Designing a minibinder against a resolvase/invertase-type recombinase catalytic domain

The binder covers a largely helical face of this alphaproteobacterial domain, where exposed hydrophobic side chains are bordered by histidines, charged residues and short loops.

Target sequence: MVAFVAYSRVSTDRHGKSGLGLDAQRSAVAGFVAGRGELVAEFTEVESGRKNDRPQLAAALDLCRRQKAMLVIAKLDRLARNVAFISRLMESGAEFVVVDNPHATKLLMHMLAAFAEHERDQI

Starting binder, 93 residues: SRKAGMIRLLEKQIEIAEAQKQIFAESNQSEGFKRDAAEAHDRALRDFRDNLRDVKGVPGDLSRRQERRAKPRAMRIMLAGVAALDDVWNRNQ

The two are predicted to dock like this:
């Protein structure tokens, strides 16, 4: 049974449209995790767009490391806008999955496995 | 060696991209989707192959500094390719 840690991002758009997107993200994660393992924690980041300070991501990654858990990210709309975020995840060495785009997730997972194999072969 | 390890990583990236290109070409998606996906894969493959050629062209082994520069390049090309495929998917939904 695999342990999952959920990480969700919400933006406080002008006029406060957050919350609704968070419920959709939670439902997607719950659907993905069902039958695959157990959701042991959930972290939510409110992003203003001003800083790349992400204390909730750091906490989620720390828990994943301690519990040997997989990070689950519900939605990465327009991966091009999230390249810096994904780069930081890859540099952290975390294993993760993106729920809402199976083709992008499959390519990411295969490529990340190749990077992980490379890192193991260095020593 | 650092060079040999880098070459293996880059060859694996090419292999993965080629395999995924074939999967899309054989799918039951629209012809517009298949054309767009093939073009995105071909752009990524060109960049992966350019990176591999550049690594192979370094005389001797890679220095630690050279490896620290080559690995982020491989990562950036991968992320650009993934983002392009995500855009193809979203345009064809």
């Amino acid at each position: 049974m695999v342990a999952f840690v959920a990480y969700s991002r919400v933006s406080t758009d002008r006029h406060g449209k957050s919350g609704l997107g968070l419920d959709a993200q939670r439902s997607a994660v719950a659907g993905f995790v069902a039958g695959r393992g157990e959701l042991v924690a959930e972290f939510t980041e409110v992003e203003s767009g001003r800083k790349n300070d992400r204390p909730q991501l750091a906490a989620a990654l720390d828990l994943c490391r301690r519990q040997k858990a997989m990070l689950v990210i519900a939605k990465l709309d327009r991966l091009a806008r999230n390249v810096a975020f994904i780069s930081r995840l890859m540099e952290s060495g975390a294993e993760f999955v993106v729920v809402d785009n199976p083709h992008a997730t499959k390519l990411l997972m295969h490529m990340l496995a190749a990077f992980a194999e490379h890192e193991r072969d260095q020593i | 060696s650092r060079k040999a390890g880098m070459i293996r990583l880059l060859e694996k990236q090419i292999e993965i991209a080629e395999a995924q290109k074939q999967i899309f070409a054989e799918s039951n998606q629209s012809e517009g989707f298949k054309r767009d996906a093939a073009e995105a894969h071909d752009r990524a493959l060109r960049d992966f192959r350019d990176n591999l050629r550049d690594v192979k062209g370094v005389p001797g082994d890679l220095s630690r500094r050279q490896e620290r520069r080559a690995k982020p390049r491989a990562m950036r090309i991968m992320l650009a390719g993934v983002a392009a495929l995500d855009d193809v998917w979203n345009r064809n939904q």

All structures and changes in binding described here come from calculation, and none has been measured. Each mutant is built on the current lead and compared with it, and substitutions always refer to the binder.

1. L9E and A74I change Leu9 in helix 1, which touches target Ala114, Phe115 and His118, and Ala74 in helix 3, which touches Phe115. The pair is predicted to be harmful, and the starting design stays. The complex cannot be modelled reliably, so the new contacts are unknown. Burying a charge or crowding Phe115 could each be responsible.

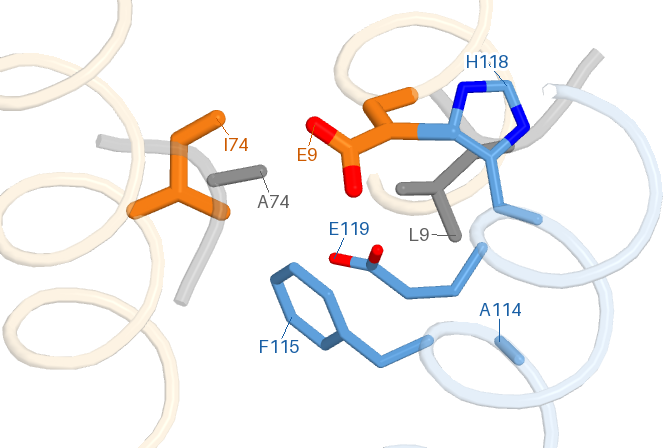
L9E and A74I beside target Ala114, Phe115, His118 and Glu119, with old side chains in gray, new ones in orange and target residues in blue. Dashes in these pictures mark polar contacts in a single prediction; the text goes by what most predictions agree on, which may be fewer bonds.

2. K71Y replaces a helix 3 lysine that lies against target Phe115 and forms a salt bridge with Glu119. Predicted affinity is higher, and this becomes the current lead. The tyrosine keeps Phe115, adds His118 and hydrogen-bonds to Glu119. Elsewhere, binder Gln13 reaches target Phe115 and binder Ala83 reaches target Arg81. The ring probably suits its aromatic neighbours, while the hydroxyl still offers the glutamate a partner.

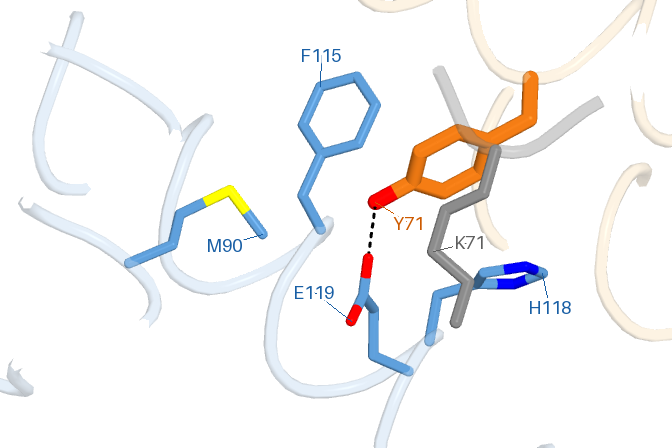
K71Y with target Met90, Phe115, His118 and Glu119.

3. E67L removes a helix 3 glutamate that hydrogen-bonds to target Gln122. The modelled interaction is about the same, so the current lead stands. Leucine finds no lasting partner, and the backbone hydrogen bond from binder Gly5 to target His118 also disappears. These peripheral bonds apparently contribute little.

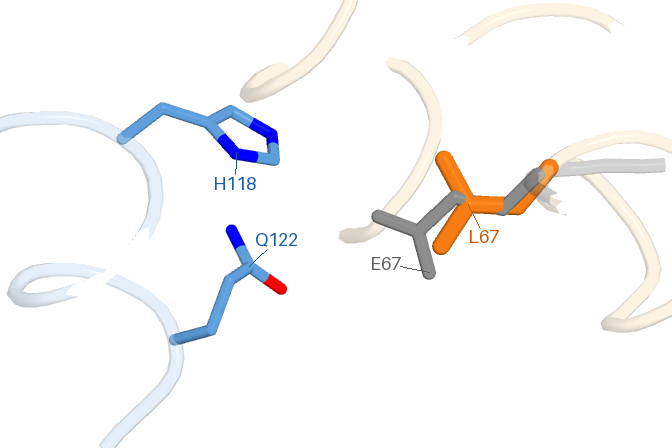
E67L with target His118 and Gln122.

4. D87Y takes the helix 3 aspartate out of its salt bridge with target Arg81. This is predicted to be harmless but brings no gain, and Asp87 stays. The tyrosine does not settle against the target. Water competes for exposed salt bridges, which may explain why this one is dispensable.

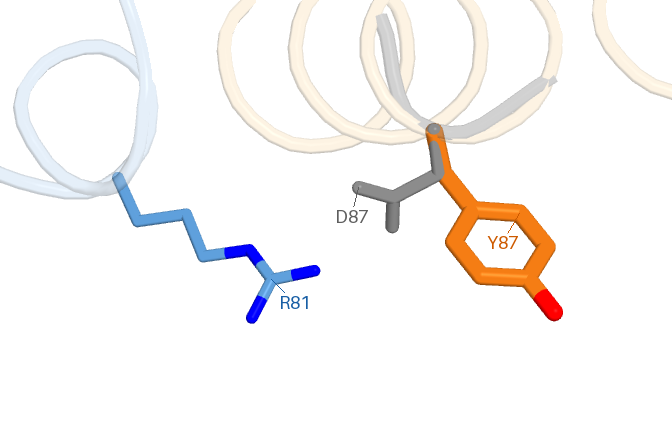
D87Y with target Arg81.

5. F24T and P59R alter helix 1 Phe24, which rests against target His103, and loop residue Pro59, which has no persistent contact. The calculation favors the pair, and both are carried forward. Thr24 still touches His103 and now hydrogen-bonds to it, while Arg59 stays clear of the target. Binder Phe33 also meets His103, binder Leu85 meets target Ala104, and binder Asp86 bonds to the backbone of target Asp77. A smaller polar side chain may let this end seat better, though neither substitution is tested alone.

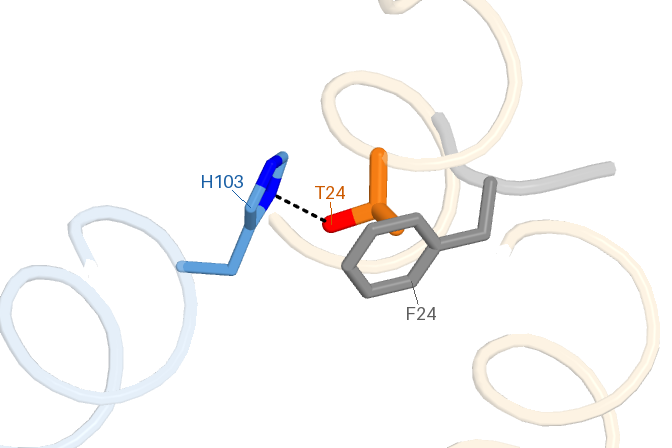
F24T with target His103.

6. M75F changes a helix 3 methionine that contacts target Met90 and Phe115. The modelled interaction gets stronger, making this the current lead. Phenylalanine retains both partners and adds Ile86. Its broad, rigid ring likely fills the hydrophobic space between the target's helices more fully.

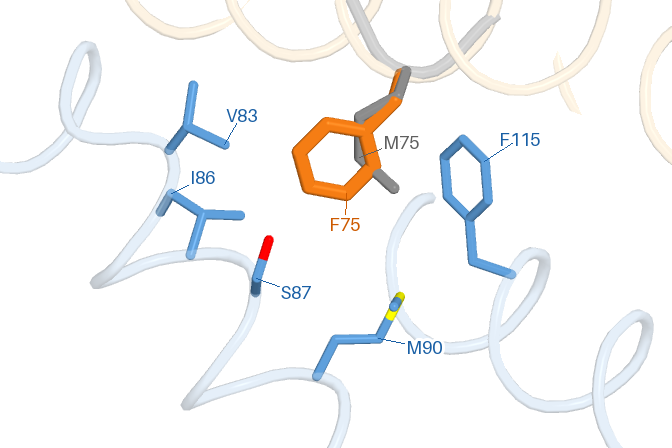
M75F with target Val83, Ile86, Ser87, Met90 and Phe115.

7. W89Q and N90W sit near the end of helix 3. Trp89 hydrogen-bonds to target Asp100 and covers the stretch from there to His103, while Asn90 hydrogen-bonds to target Lys75. Predicted affinity is lower, and neither is kept. Gln89 bonds to the Asp100 backbone and touches Asn101 but leaves Pro102 and His103, and Trp90 only grazes Lys75. Losing the ring's coverage, the asparagine's bond or both could account for it.

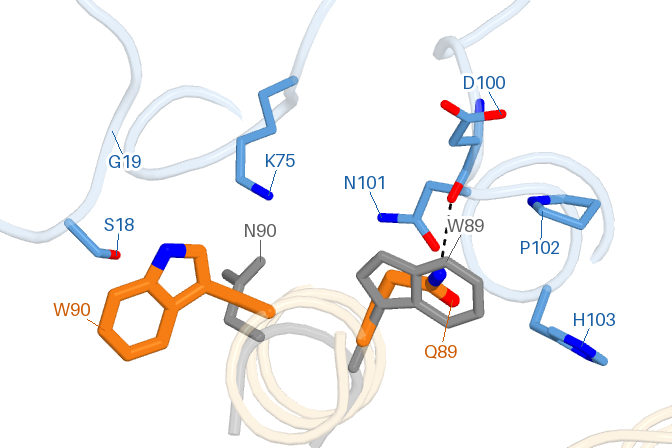
W89Q and N90W with target Lys75, Asp100, Asn101, Pro102 and His103.

8. L79Y replaces the helix 3 leucine that meets target Val83 and Ile86. The calculation disfavors it, so leucine stays. Tyrosine touches the same residues, while binder Gln13 loses target Phe115. An aromatic ring may be too bulky here and shift the binder without gaining new partners.

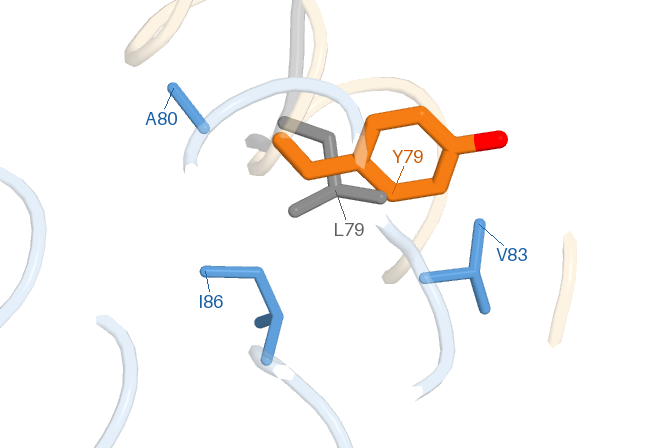
L79Y with target Ala80, Val83 and Ile86.

9. M78I affects a helix 3 methionine that reaches target Met111, Leu112 and Phe115. The modelled interaction weakens, and the substitution is dropped. Isoleucine misses Leu112, and binder Gln13 and Ala74 both come away from target Phe115. This site seems to need methionine's reach and flexibility, which a shorter, branched chain cannot supply.

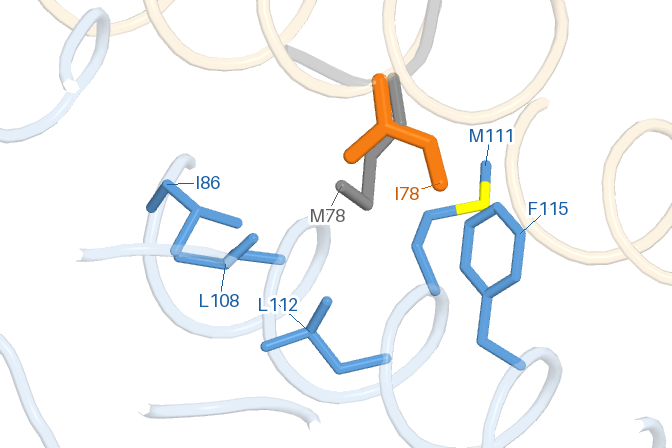
M78I with target Leu108, Met111, Leu112 and Phe115.

10. Q13L swaps a helix 1 glutamine lying against target Met111 and Phe115. Predicted affinity is essentially unchanged, and Gln13 remains. Leucine has the same partners, suggesting that glutamine already provides enough surface here.

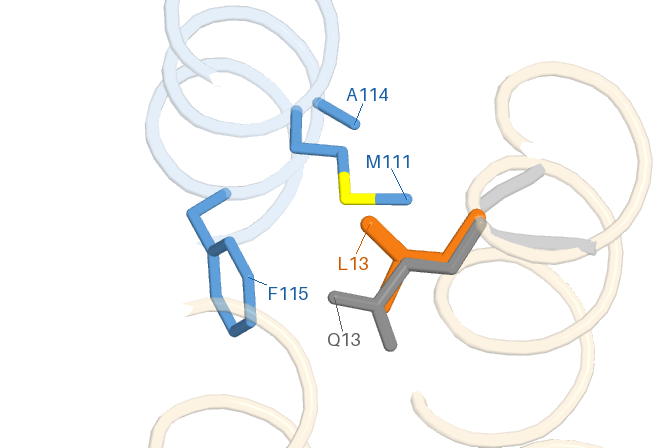
Q13L with target Met111, Ala114 and Phe115.

11. A74E replaces the small helix 3 residue next to target Phe115. It is predicted to be harmful and is set aside. Glutamate still touches the ring but gains no polar partner, so it probably pays a price for shedding water. Tight space could also matter, both here and in the earlier mutant containing A74I.

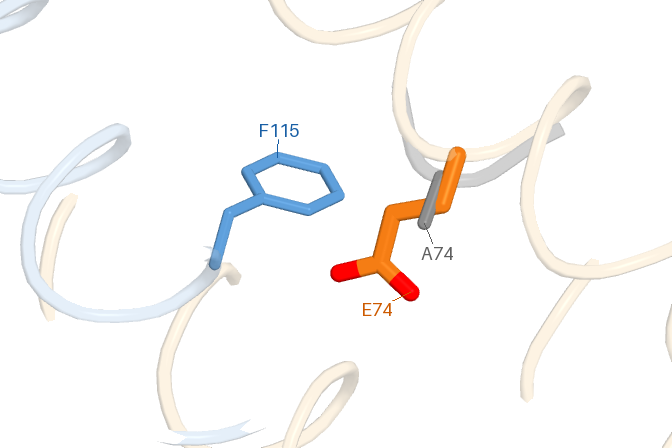
A74E with target Phe115.

12. L9I and L79F change the helix 1 leucine against target Ala114, Phe115 and His118, and the helix 3 leucine against Val83 and Ile86. Predicted affinity is far lower, and both leucines stay. The new side chains keep those partners, but the bond from binder Gly5 to target His118 is lost. That also happens harmlessly with E67L, so the contacts do not explain the drop. Poor shape fit is plausible, as with L79Y, but the two effects cannot be separated.

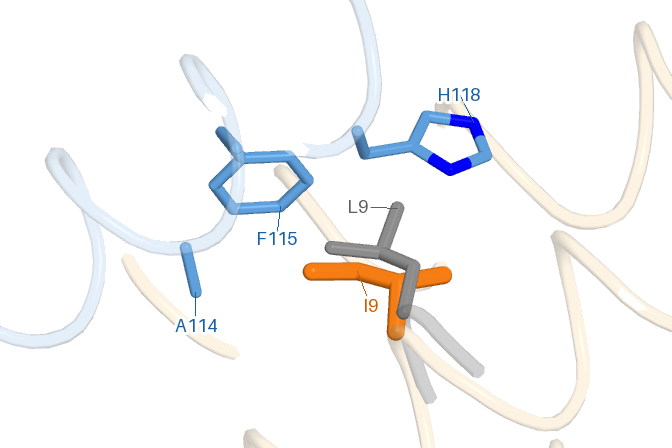
L9I with target Ala114, Phe115 and His118.

13. L9K and N90G replace the same helix 1 leucine, beside target Phe115, and the helix 3 asparagine bonded to target Lys75. The calculation strongly disfavors the pair, leaving the current lead in place. No trustworthy binding arrangement emerges, so any explanation is tentative. Lysine brings charge to a hydrophobic contact, while glycine removes a hydrogen-bonding side chain and may fray the helix.

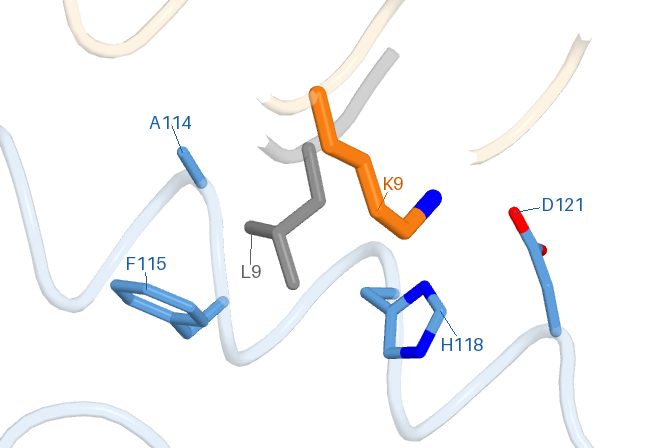
L9K with target Ala114, Phe115, His118 and Asp121.

14. Q29N shortens a loop glutamine that only brushes target His103. The modelled interaction holds level, and the substitution is not adopted. Asparagine does hydrogen-bond to His103, but a bond from a flexible loop may merely replace one with water.

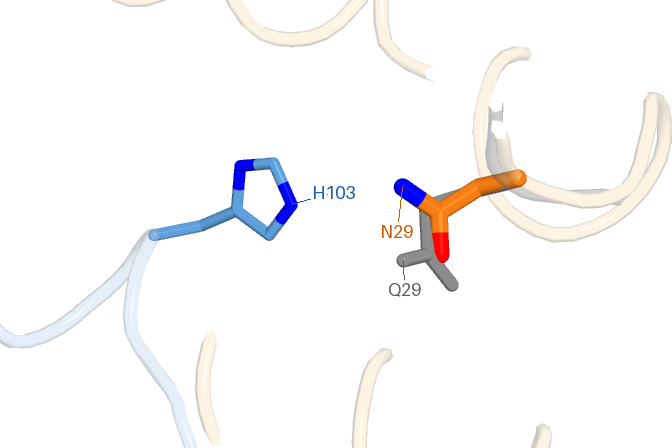
Q29N with target His103.

15. Q13I and A17G are both in helix 1, where Gln13 touches target Met111 and Phe115, and Ala17 lightly contacts Leu107 and Met111. The calculation shows no clear preference, so the current lead continues. Ile13 keeps its partners and Gly17 just skims Met111. Binder Tyr71 lies closer against target Glu119, but binder Phe75 loses target Met90 and binder Leu85 loses target Ala104 and Leu107. These shifts may offset one another or simply be minor.

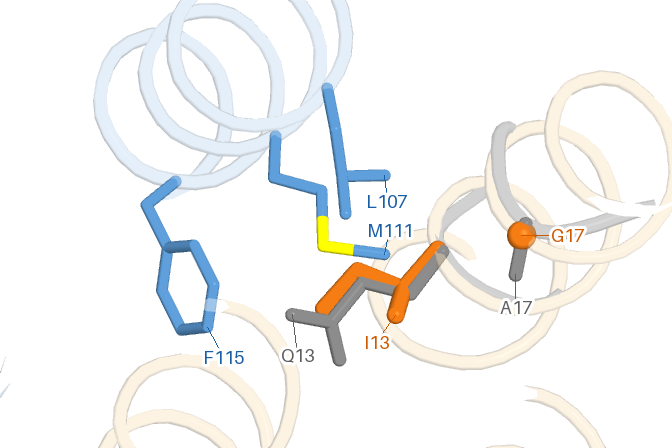
Q13I and A17G with target Leu107, Met111 and Phe115.

16. F75S replaces the helix 3 ring that spans target Ile86, Met90 and Phe115. The modelled interaction gets weaker, and phenylalanine is retained. Serine reaches only Phe115, which binder Gln13 no longer touches. Together with M75F, this suggests that the site rewards hydrophobic bulk.

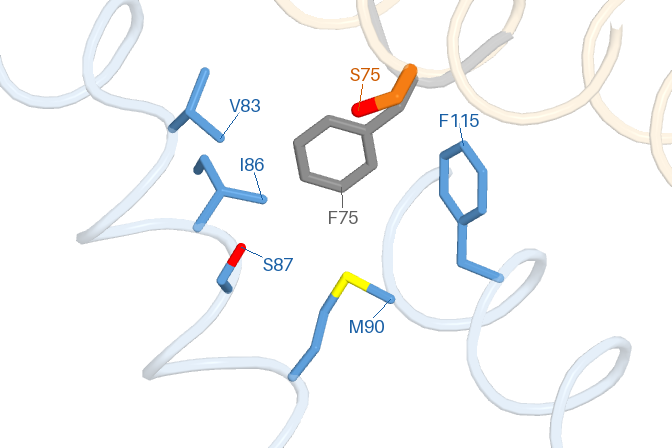
F75S with target Val83, Ile86, Ser87, Met90 and Phe115.

17. D86L changes a helix 3 aspartate that hydrogen-bonds to target Asn101 and the Asp77 backbone, while sitting near Asp77's negative charge. Predicted affinity falls, so the aspartate stays. Leucine contacts target Leu76, Asn101 and Ala104, and binder Tyr71 lies closer against target Glu119. The lost hydrogen bonds apparently outweigh both the new packing and the relief of charge repulsion.

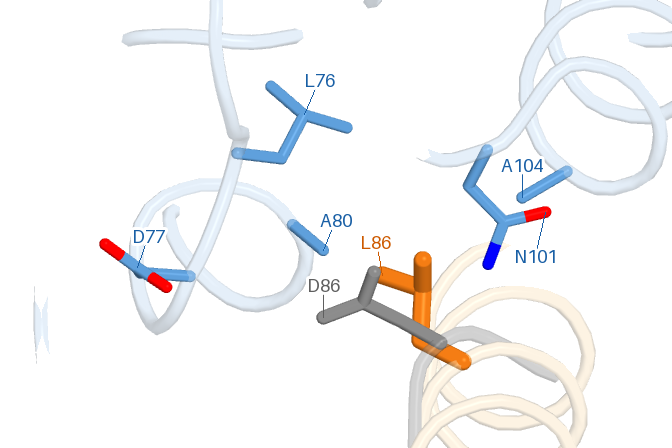
D86L with target Leu76, Asp77, Ala80, Asn101 and Ala104.

The best design comes from mutant 6 and carries F24T, P59R, K71Y and M75F. Its interface is modelled with confidence, and its predicted binding is far stronger than the starting design's.

Final binder: SRKAGMIRLLEKQIEIAEAQKQITAESNQSEGFKRDAAEAHDRALRDFRDNLRDVKGVRGDLSRRQERRAYPRAFRIMLAGVAALDDVWNRNQ

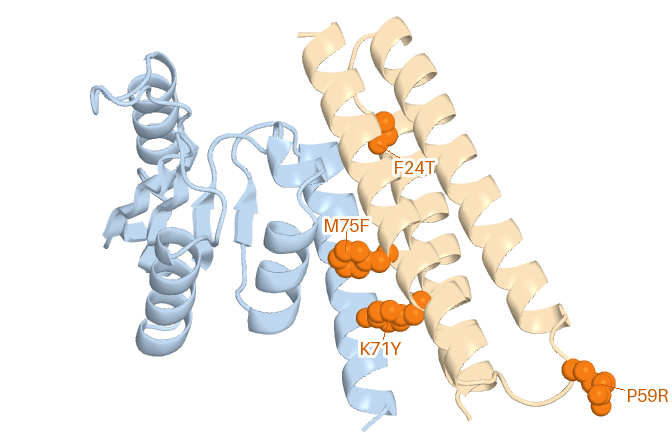
The whole final complex, with the target in pale blue, the binder in pale orange and side chains that differ from the start as orange spheres.

For this target, the predictions favor a closely fitted hydrophobic core around its Met111 and Phe115, extending to Val83, Ile86 and Met90. On the binder, that means a large aromatic at 75, flexible methionine at 78, leucine at 79 and small alanine at 74. Tyrosine at 71 combines ring contact with a hydrogen bond to target Glu119. Leucine also looks safest at 9, although it is only ever changed alongside another residue.

Around the target's loops and His103, the predictions favor hydrogen bonding from binder Asp86 and, on the evidence of paired substitutions, Thr24, Trp89 and Asn90. Binder positions 13, 29, 67 and 87 tolerate the changes tried without a predicted gain. The calculations argue against charge at 74 and probably 9, aromatic rings at 79, shorter side chains at 75 or 78, and trading the hydrogen bonds at 86 for hydrophobic contact.